Client: The target is a predicted transcriptional regulator from Pseudomonadota: MLDNEFDPEGFEKALSLIKSMDNRNRLFILCLLCDGERTVTEMAEAAELSLSAMSQHLSVLRQADLVETEKYQQSVTYRLKGNEVKQMIALLKKLYCDSAAK

The starting nanobody, numbered sequentially along its chain, is: QVQLVETGGGLVQPGGSLRLSCTASGYDPFLVADNWVRQAPGKGLEWLSGINQFRERIYYVDSVKGRFTISRDNAKNTLYLQMNSLQPDDTAVYFCARSLAVRSLDASTYWGQGTQVTVSS

The predicted pose of the binder on its target:
Amino acid sequence: MLDNEFDPEGFEKALSLIKSMDNRNRLFILCLLCDGERTVTEMAEAAELSLSAMSQHLSVLRQADLVETEKYQQSVTYRLKGNEVKQMIALLKKLYCDSAAK
Amino acid sequence: QVQLVETGGGLVQPGGSLRLSCTASGYDPFLVADNWVRQAPGKGLEWLSGINQFRERIYYVDSVKGRFTISRDNAKNTLYLQMNSLQPDDTAVYFCARSLAVRSLDASTYWGQGTQVTVSS
């Protein structure tokens, strides 16, 4: 096989993911979504942000192709798209967030 | 497996103090808000106090402000409620609860078994 390195498309996808995670609010939002689907209201309440501020962060995540929406009647929920974010968050938790401390 | 265990309840005279503890295991406290909730005999649940997990802002219902103090020790994964100036109206089962947001108590909320507090002469 000729490709055992980063290819240009893979590099850009990796960079996009990293750029999306470089904000306190967006990293927290992605962590919440690892545990399940959430509405904008639920995420805004958990983060203690206005609906407007939360929507702006979610727009950044949508543009980076990291989240997707589903309409259920009059409600819109967000969920992670693909498994890349889940794997990255799991790695970060393993490296920095040891919940076994007592 | 998420587990919450309350301790520190008991019988106390009016004007007395108690400190409740809630020890949690099985999840990262960063993702959930901490709450204290009580249920007096024959009544519904009453939310008392909470701490937001992300901003760490603290909230109280008006009836307990100045008398109750919520705190937590993340290293011990333990939530506390210091209760001073207790009155007979404070008699209830006290629960710790972990939810997505402060005071947002729903089917996804994790609950402890509760600890009885009785304020009586």
């Amino acid at each position: 096989m000729l490709d055992n390195e980063f290819d240009p498309e893979g590099f850009e996808k990796a960079l996009s993911l990293i750029k999306s995670m470089d904000n306190r609010n967006r990293l927290f939002i992605l962590c919440l979504l690892c545990d399940g689907e959430r509405t904008v209201t639920e995420m805004a309440e958990a983060a203690e942000l206005s609906l407007s501020a939360m929507s702006q962060h979610l727009s950044v995540l949508r543009q980076a192709d990291l989240v997707e929406t589903e309409k259920y009647q009059q409600s819109v929920t967000y969920r992670l798209k693909g498994n890349e974010v889940k794997q990255m968050i799991a790695l970060l938790k393993k490296l920095y967030c040891d919940s076994a401390a007592k | 497996q998420v587990q919450l265990v309350e301790t520190g309840g008991g019988l106390v005279q009016p004007g007395g103090s108690l400190r409740l503890s809630c020890t949690a295991s099985g999840y990262d406290p960063f993702l959930v808000a901490d709450n204290w909730v009580r249920q007096a005999p024959g009544k519904g649940l009453e939310w008392l106090s909470g701490i937001n997990q992300f901003r760490e802002r603290i909230y109280y219902v008006d009836s307990v402000k100045g008398r109750f103090t919520i705190s937590r020790d993340n290293a011990k994964n333990t939530l506390y409620l210091q209760m001073n100036s207790l009155q007979p109206d404070d008699t209830a089962v006290y629960f710790c609860a972990r939810s997505l947001a402060v005071r947002s108590l729903d089917a996804s909320t994790y609950w402890g078994q509760g600890t009885q507090v009785t304020v009586s002469s």

Consultant: Every structure and every effect on binding discussed here is computed, not measured.

Client: What happens with valine in place of the binder's Phe54?

Consultant: This CDR2 ring rests against the target's Arg24, Phe28 and Ala47. The swap is predicted to be strongly deleterious, and the starting design remains the baseline. No reliable binding arrangement emerges, probably because valine is too short to span that patch.

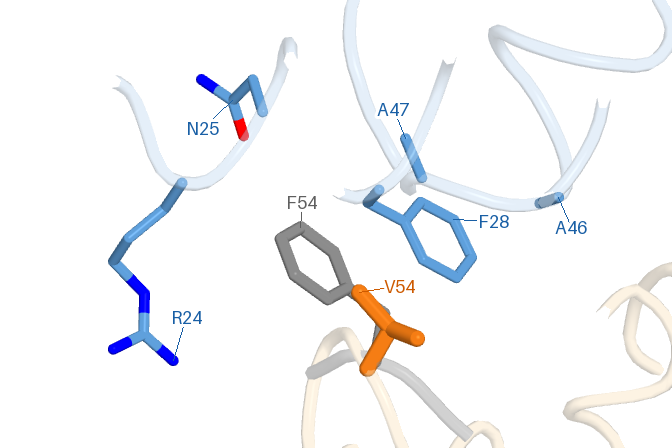
Valine (orange) in place of Phe54 (gray), overlaid on the earlier pose, with target Arg24, Phe28 and Ala47 in blue. Here and below, any dashes link polar atoms that lie close in one sampled model; the text goes by what most predictions agree on, which may be fewer bonds.

Client: And arginine in place of Ser104?

Consultant: The serine, in CDR3, hydrogen-bonds to target Glu45. This design scores far above the baseline and replaces it. Arginine forms salt bridges with target Glu42 and Glu45, so its reach and charge seem to suit this acidic helix face. Binder Tyr27 also gains a hydrogen bond to target Asp35, and the Phe54 backbone gains one to target Arg24.

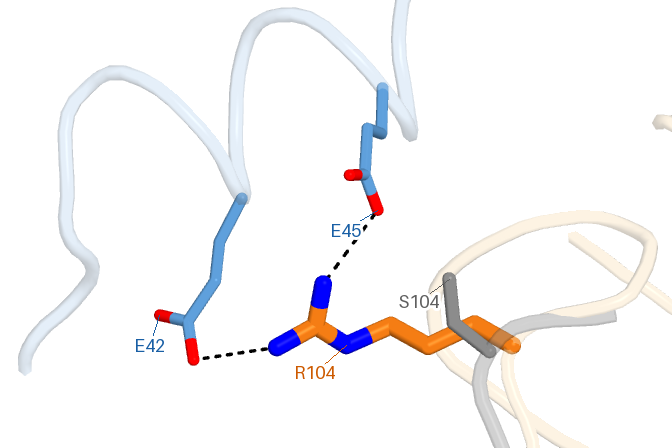
Arginine in place of Ser104, with target Glu42 and Glu45.

Client: What about glutamine in place of Leu31, tryptophan in place of Val32 and histidine in place of Arg55?

Consultant: The first two, in CDR1, make no lasting contact. Arg55 hydrogen-bonds to the target's Asn25 and Ala47 backbone and touches its Glu48, but sits near its like-charged Arg24. A much weaker binder is expected, so the swaps are dropped. The complex has no dependable model; tryptophan's bulk might interfere, but no swap can be singled out.

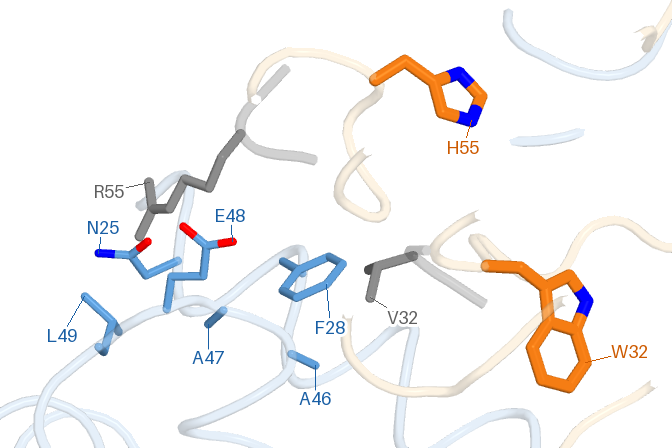
Histidine in place of Arg55 and tryptophan in place of Val32, overlaid on the earlier pose near target Asn25, Phe28 and Glu48.

Client: Suppose we have isoleucine in place of Phe30, threonine in place of Arg55 and arginine in place of Ser108?

Consultant: Phe30, in CDR1, lies against target Phe28 and Cys31. Arg55 has the contacts just described, and Ser108, in CDR3, has no steady partner. The combination is predicted to be neutral and is not kept. Ile30 meets target Leu32 and Asp35, Thr55 hydrogen-bonds to target Glu48, and Arg108 pairs with target Glu42 near the target's Arg38. Losses elsewhere, including Tyr27's hydrogen bond, may offset these gains.

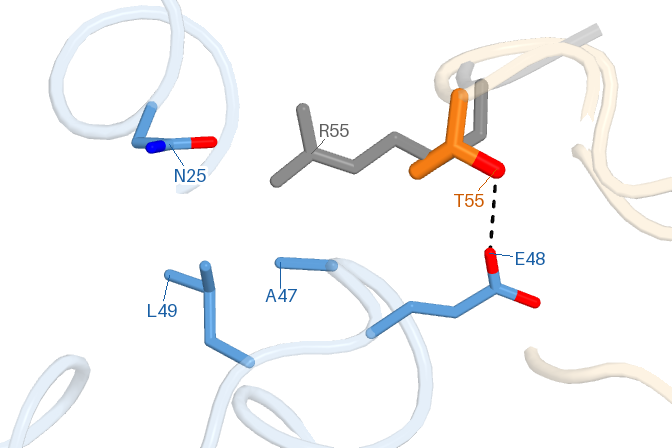
Threonine in place of Arg55, with target Asn25, Ala47 and Glu48.

Client: And isoleucine in place of Phe30 and threonine in place of Arg55, now with phenylalanine in place of Leu105?

Consultant: Phe30 and Arg55 start as before, while Leu105, in CDR3, has no regular contact. This design scores above the baseline, and all three swaps carry forward. The binder shifts, setting Ile30 against target Cys31 and Leu32, while Thr55 hydrogen-bonds to target Glu48. Binder Tyr27 loses its hydrogen bond and Arg57 its salt bridge. Phe105 finds no partner, so the contacts don't clearly explain why this combination fares better.

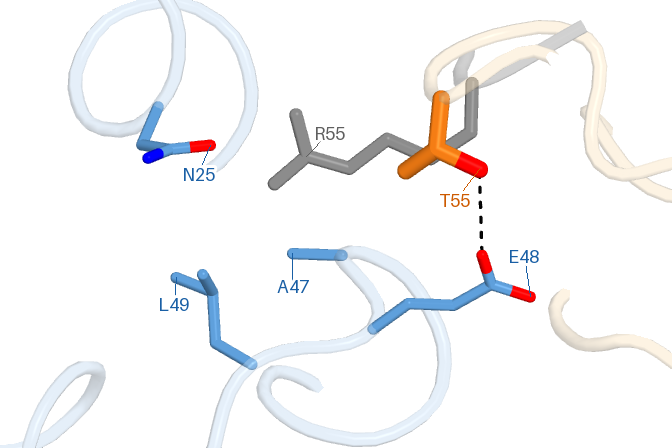
Threonine in place of Arg55, beside target Asn25, Ala47 and Glu48.

Client: What does aspartate in place of Ala107 do?

Consultant: This CDR3 alanine doesn't engage the target. The swap is predicted to be neutral, leaving the baseline unchanged. Aspartate makes no steady contact either, which probably explains it.

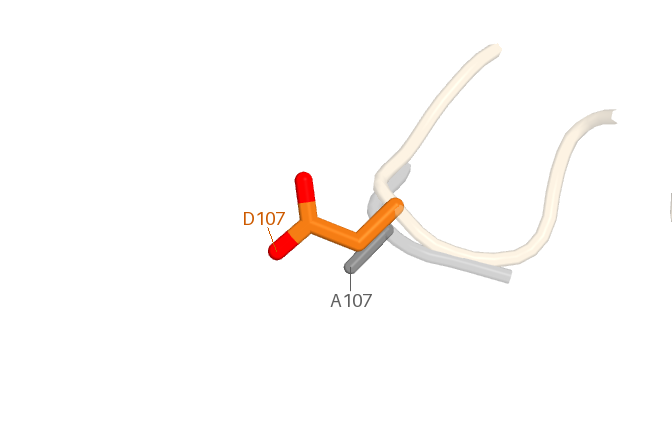
Aspartate in place of Ala107, with no target residue close enough to draw.

Client: How about glycine in place of Pro29?

Consultant: The proline, in CDR1, only grazes target Phe28 and Lys93. The design is expected to be a stronger binder and becomes the baseline. Glycine has no lasting contact, but binder Leu100 now rests on target Ala46. Removing proline's rigid ring may let the binder settle more comfortably.

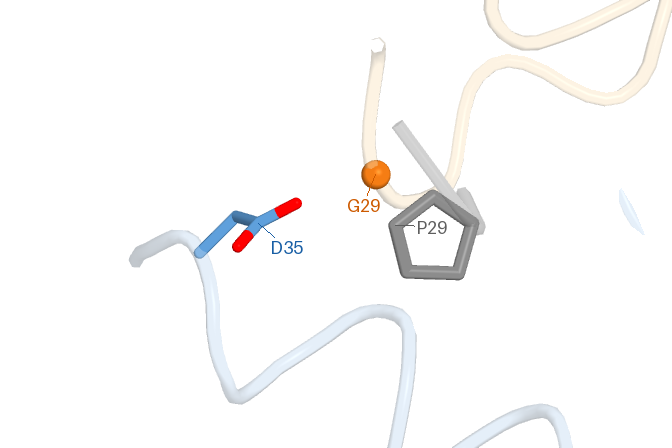
Glycine in place of Pro29 near target Asp35, with the old binder overlaid on the new pose.

Client: What of phenylalanine in place of Val32, valine in place of Phe54 and leucine in place of Tyr59?

Consultant: Val32 touches target Phe28, Phe54 covers its usual patch, and Tyr59, in CDR2, hydrogen-bonds to target Glu48. The design scores far below the baseline and is discarded. It has no trustworthy docked position. Val54 is a plausible cause, given its earlier result alone, though the others may contribute.

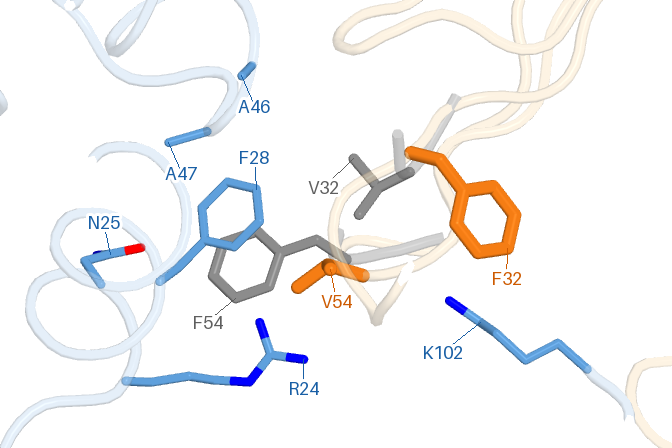
Valine in place of Phe54 and phenylalanine in place of Val32, overlaid on the earlier pose near target Arg24, Phe28 and Ala46.

Client: And leucine in place of Asp34?

Consultant: Asp34, in CDR1, has no steady partner on the target. The design scores about level with the baseline, which stays. Leucine also makes no contact, suggesting that this position matters little to the interface, although Leu100 loses touch with target Ala46.

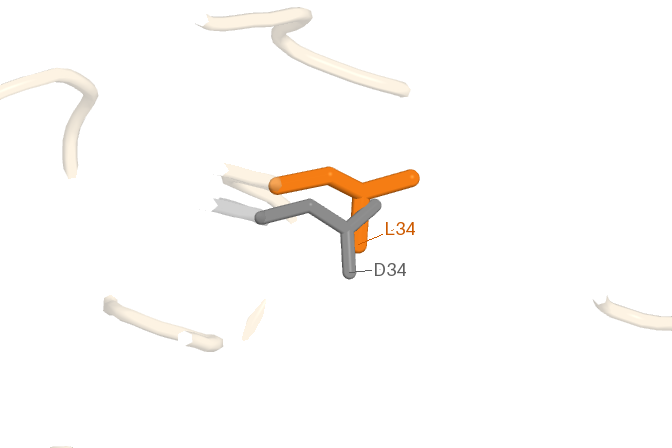
Leucine in place of Asp34, with no target residue near enough to show.

Client: What does aspartate in place of Ala107 do on this baseline?

Consultant: The alanine still has no regular contact. Again the prediction is neutral, and the swap is left out. The added charge apparently has nothing on the target to pair with.

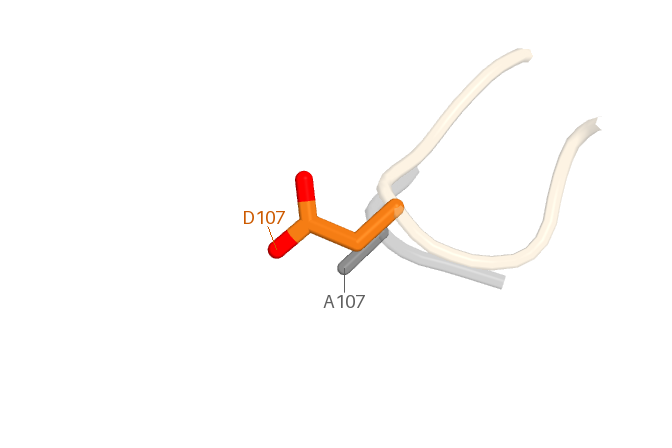
Aspartate in place of Ala107, with no target residue within drawing range.

Client: Then glycine in place of Asp28, glycine in place of Ala33 and arginine in place of Ser108?

Consultant: In CDR1, Asp28 just brushes target Lys102 and Ala33 has no steady contact; neither does Ser108. The set is predicted to be beneficial and joins the baseline. Arg108 forms a salt bridge with target Glu42 and lies against target Arg38 despite their like charges. The glycines have no partners, but Tyr27 and the Ile30 backbone gain hydrogen bonds to target Asp35, and Val32 reaches target Ala46. A suppler loop and the new charge pair may both help, but their shares can't be separated.

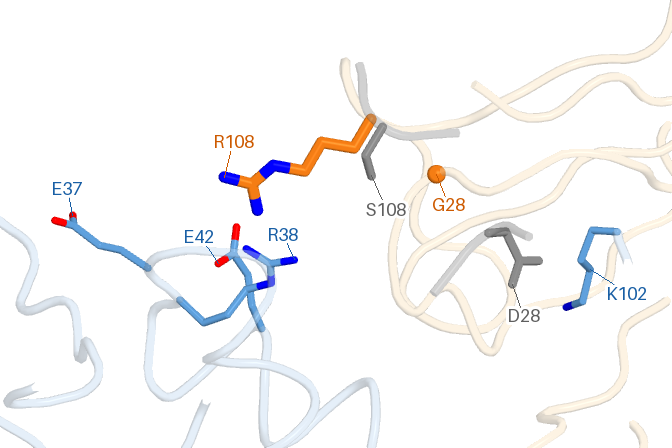
Arginine in place of Ser108 and glycine in place of Asp28, with target Arg38, Glu42 and Lys102.

Client: What about aspartate in place of Phe54?

Consultant: The ring still covers target Arg24, Phe28 and Ala47, with a backbone hydrogen bond to that arginine. This design is expected to be a far weaker binder and is set aside. No convincing complex forms in the prediction. Since valine also fares badly, the patch seems to need a large hydrophobic surface, which a charge complementary to target Arg24 cannot replace.

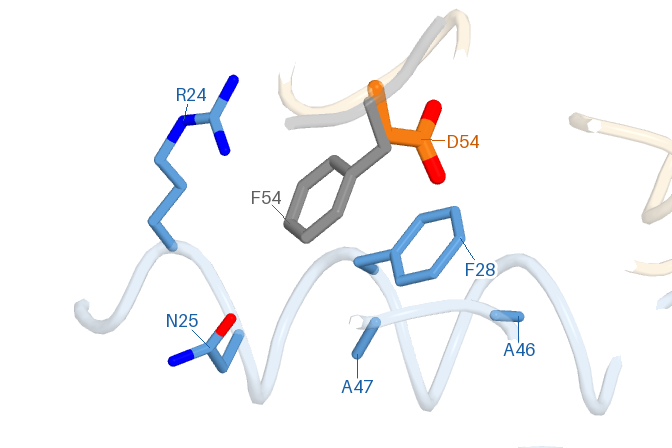
Aspartate in place of Phe54, overlaid on the earlier pose near target Arg24, Phe28 and Ala47.

Client: And methionine in place of Asn52, arginine in place of Tyr59 and lysine in place of Arg108?

Consultant: Asn52, in CDR2, hydrogen-bonds to the target's Ala46 backbone and Glu48. Tyr59 bonds to the same glutamate, and Arg108 pairs with target Glu42. These swaps score far below the baseline and are dropped. Met52 touches the asparagine's partners without hydrogen bonds, Arg59 loses contact, and Lys108 lacks the salt bridge while staying near target Arg38. The combined loss of polar contacts is the likely cost.

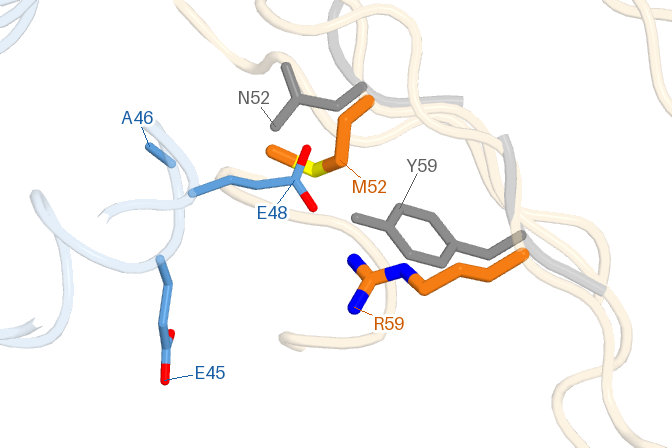
Methionine in place of Asn52 and arginine in place of Tyr59, with target Glu45, Ala46 and Glu48.

Client: How does asparagine in place of Tyr59 fare?

Consultant: Tyrosine both leans on and hydrogen-bonds to target Glu48. The swap is predicted to be neutral, and tyrosine stays. The shorter asparagine loses that contact, which seems dispensable, perhaps because other CDR2 residues still hold the glutamate.

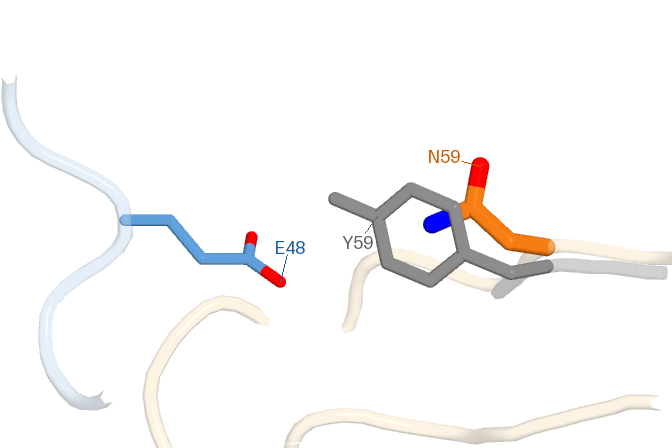
Asparagine in place of Tyr59, with target Glu48.

Client: And serine in place of Ala101?

Consultant: This CDR3 alanine nestles against target Glu45 and Ala46. The design scores about the same as the baseline and isn't adopted. Serine keeps both contacts, probably because it is similarly small, though Arg104 loses its salt bridge to target Glu42.

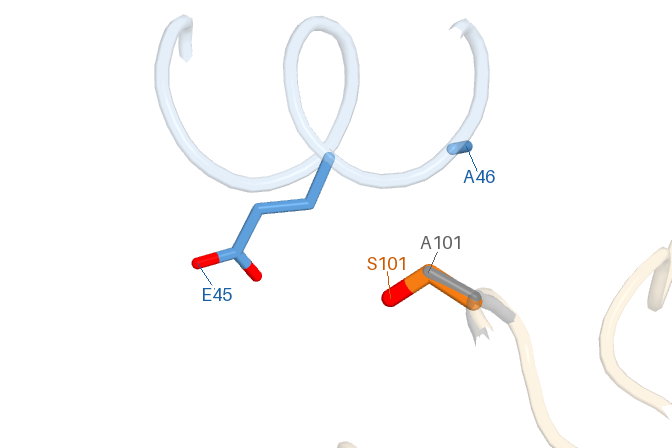
Serine in place of Ala101, with target Glu45 and Ala46.

Client: What happens with tyrosine in place of Arg57?

Consultant: In the current baseline, this CDR2 arginine lies along target Glu48 and forms a salt bridge with it. The swap is predicted to be strongly deleterious, so arginine stays. Tyrosine still touches the glutamate but cannot match its charge, a likely reason. Tyr27 gains a hydrogen bond to target Lys93, but Ala101 loses target Ala46 and Arg104 its bridge to target Glu42.

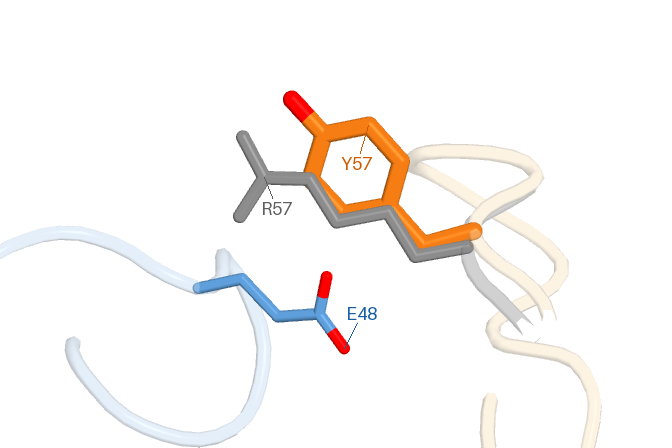
Tyrosine in place of Arg57, with target Glu48.

Client: What about aspartate in place of Gly26, histidine in place of Asn52 and lysine in place of Arg104?

Consultant: Gly26, in CDR1, has no steady contact. Asn52 bonds to target Ala46 and Glu48, and Arg104 bridges target Glu42 and Glu45. A much weaker binder is expected, and the baseline stands. His52 keeps the backbone hydrogen bond but not the one to target Glu48, Lys104 merely skims target Glu45, and Asp26 has no partner. The binder shifts, and CDR1 loses its hydrogen bonds to target Asp35, which Arg108 now pairs with. A looser hold on the glutamates may be responsible, though no swap is isolated.

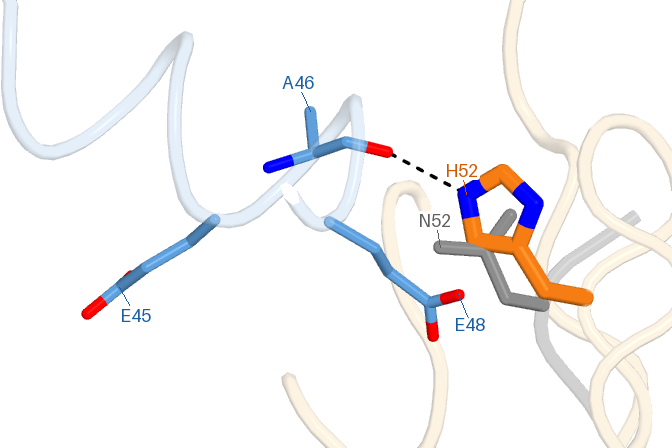
Histidine in place of Asn52, with target Glu45, Ala46 and Glu48.

Client: Which design is best overall?

Consultant: The one carrying Gly28, Gly29, Ile30, Gly33, Thr55, Arg104, Phe105 and Arg108. It scores far above the start, and its interface is predicted with confidence: QVQLVETGGGLVQPGGSLRLSCTASGYGGILVGDNWVRQAPGKGLEWLSGINQFTERIYYVDSVKGRFTISRDNAKNTLYLQMNSLQPDDTAVYFCARSLAVRRFDARTYWGQGTQVTVSS

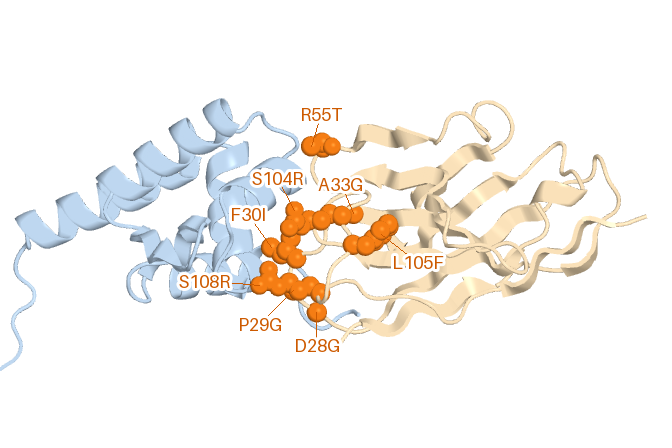
The whole final complex, with the target pale blue, the binder pale orange and side chains that differ from the start as orange spheres.

Client: So what does this target want from a binder?

Consultant: The predictions favor a large aromatic side chain at binder position 54, against target Arg24, Phe28 and Ala47. They also favor arginines facing the target's glutamates: at 104 for Glu42 and Glu45, and at 57 for Glu48. Evidence from combined swaps, which is less certain, supports a hydrogen-bonding Asn52, Thr55, Arg108 and a flexible CDR1 with modest hydrophobic residues at 30 and 32. Binder positions 34, 59, 101 and 107 tolerate the single swaps tried. The predictions argue against shrinking Phe54 or removing Arg57's charge, and against combinations that put a bulky ring at 32 or strip the target's glutamates of their polar partners.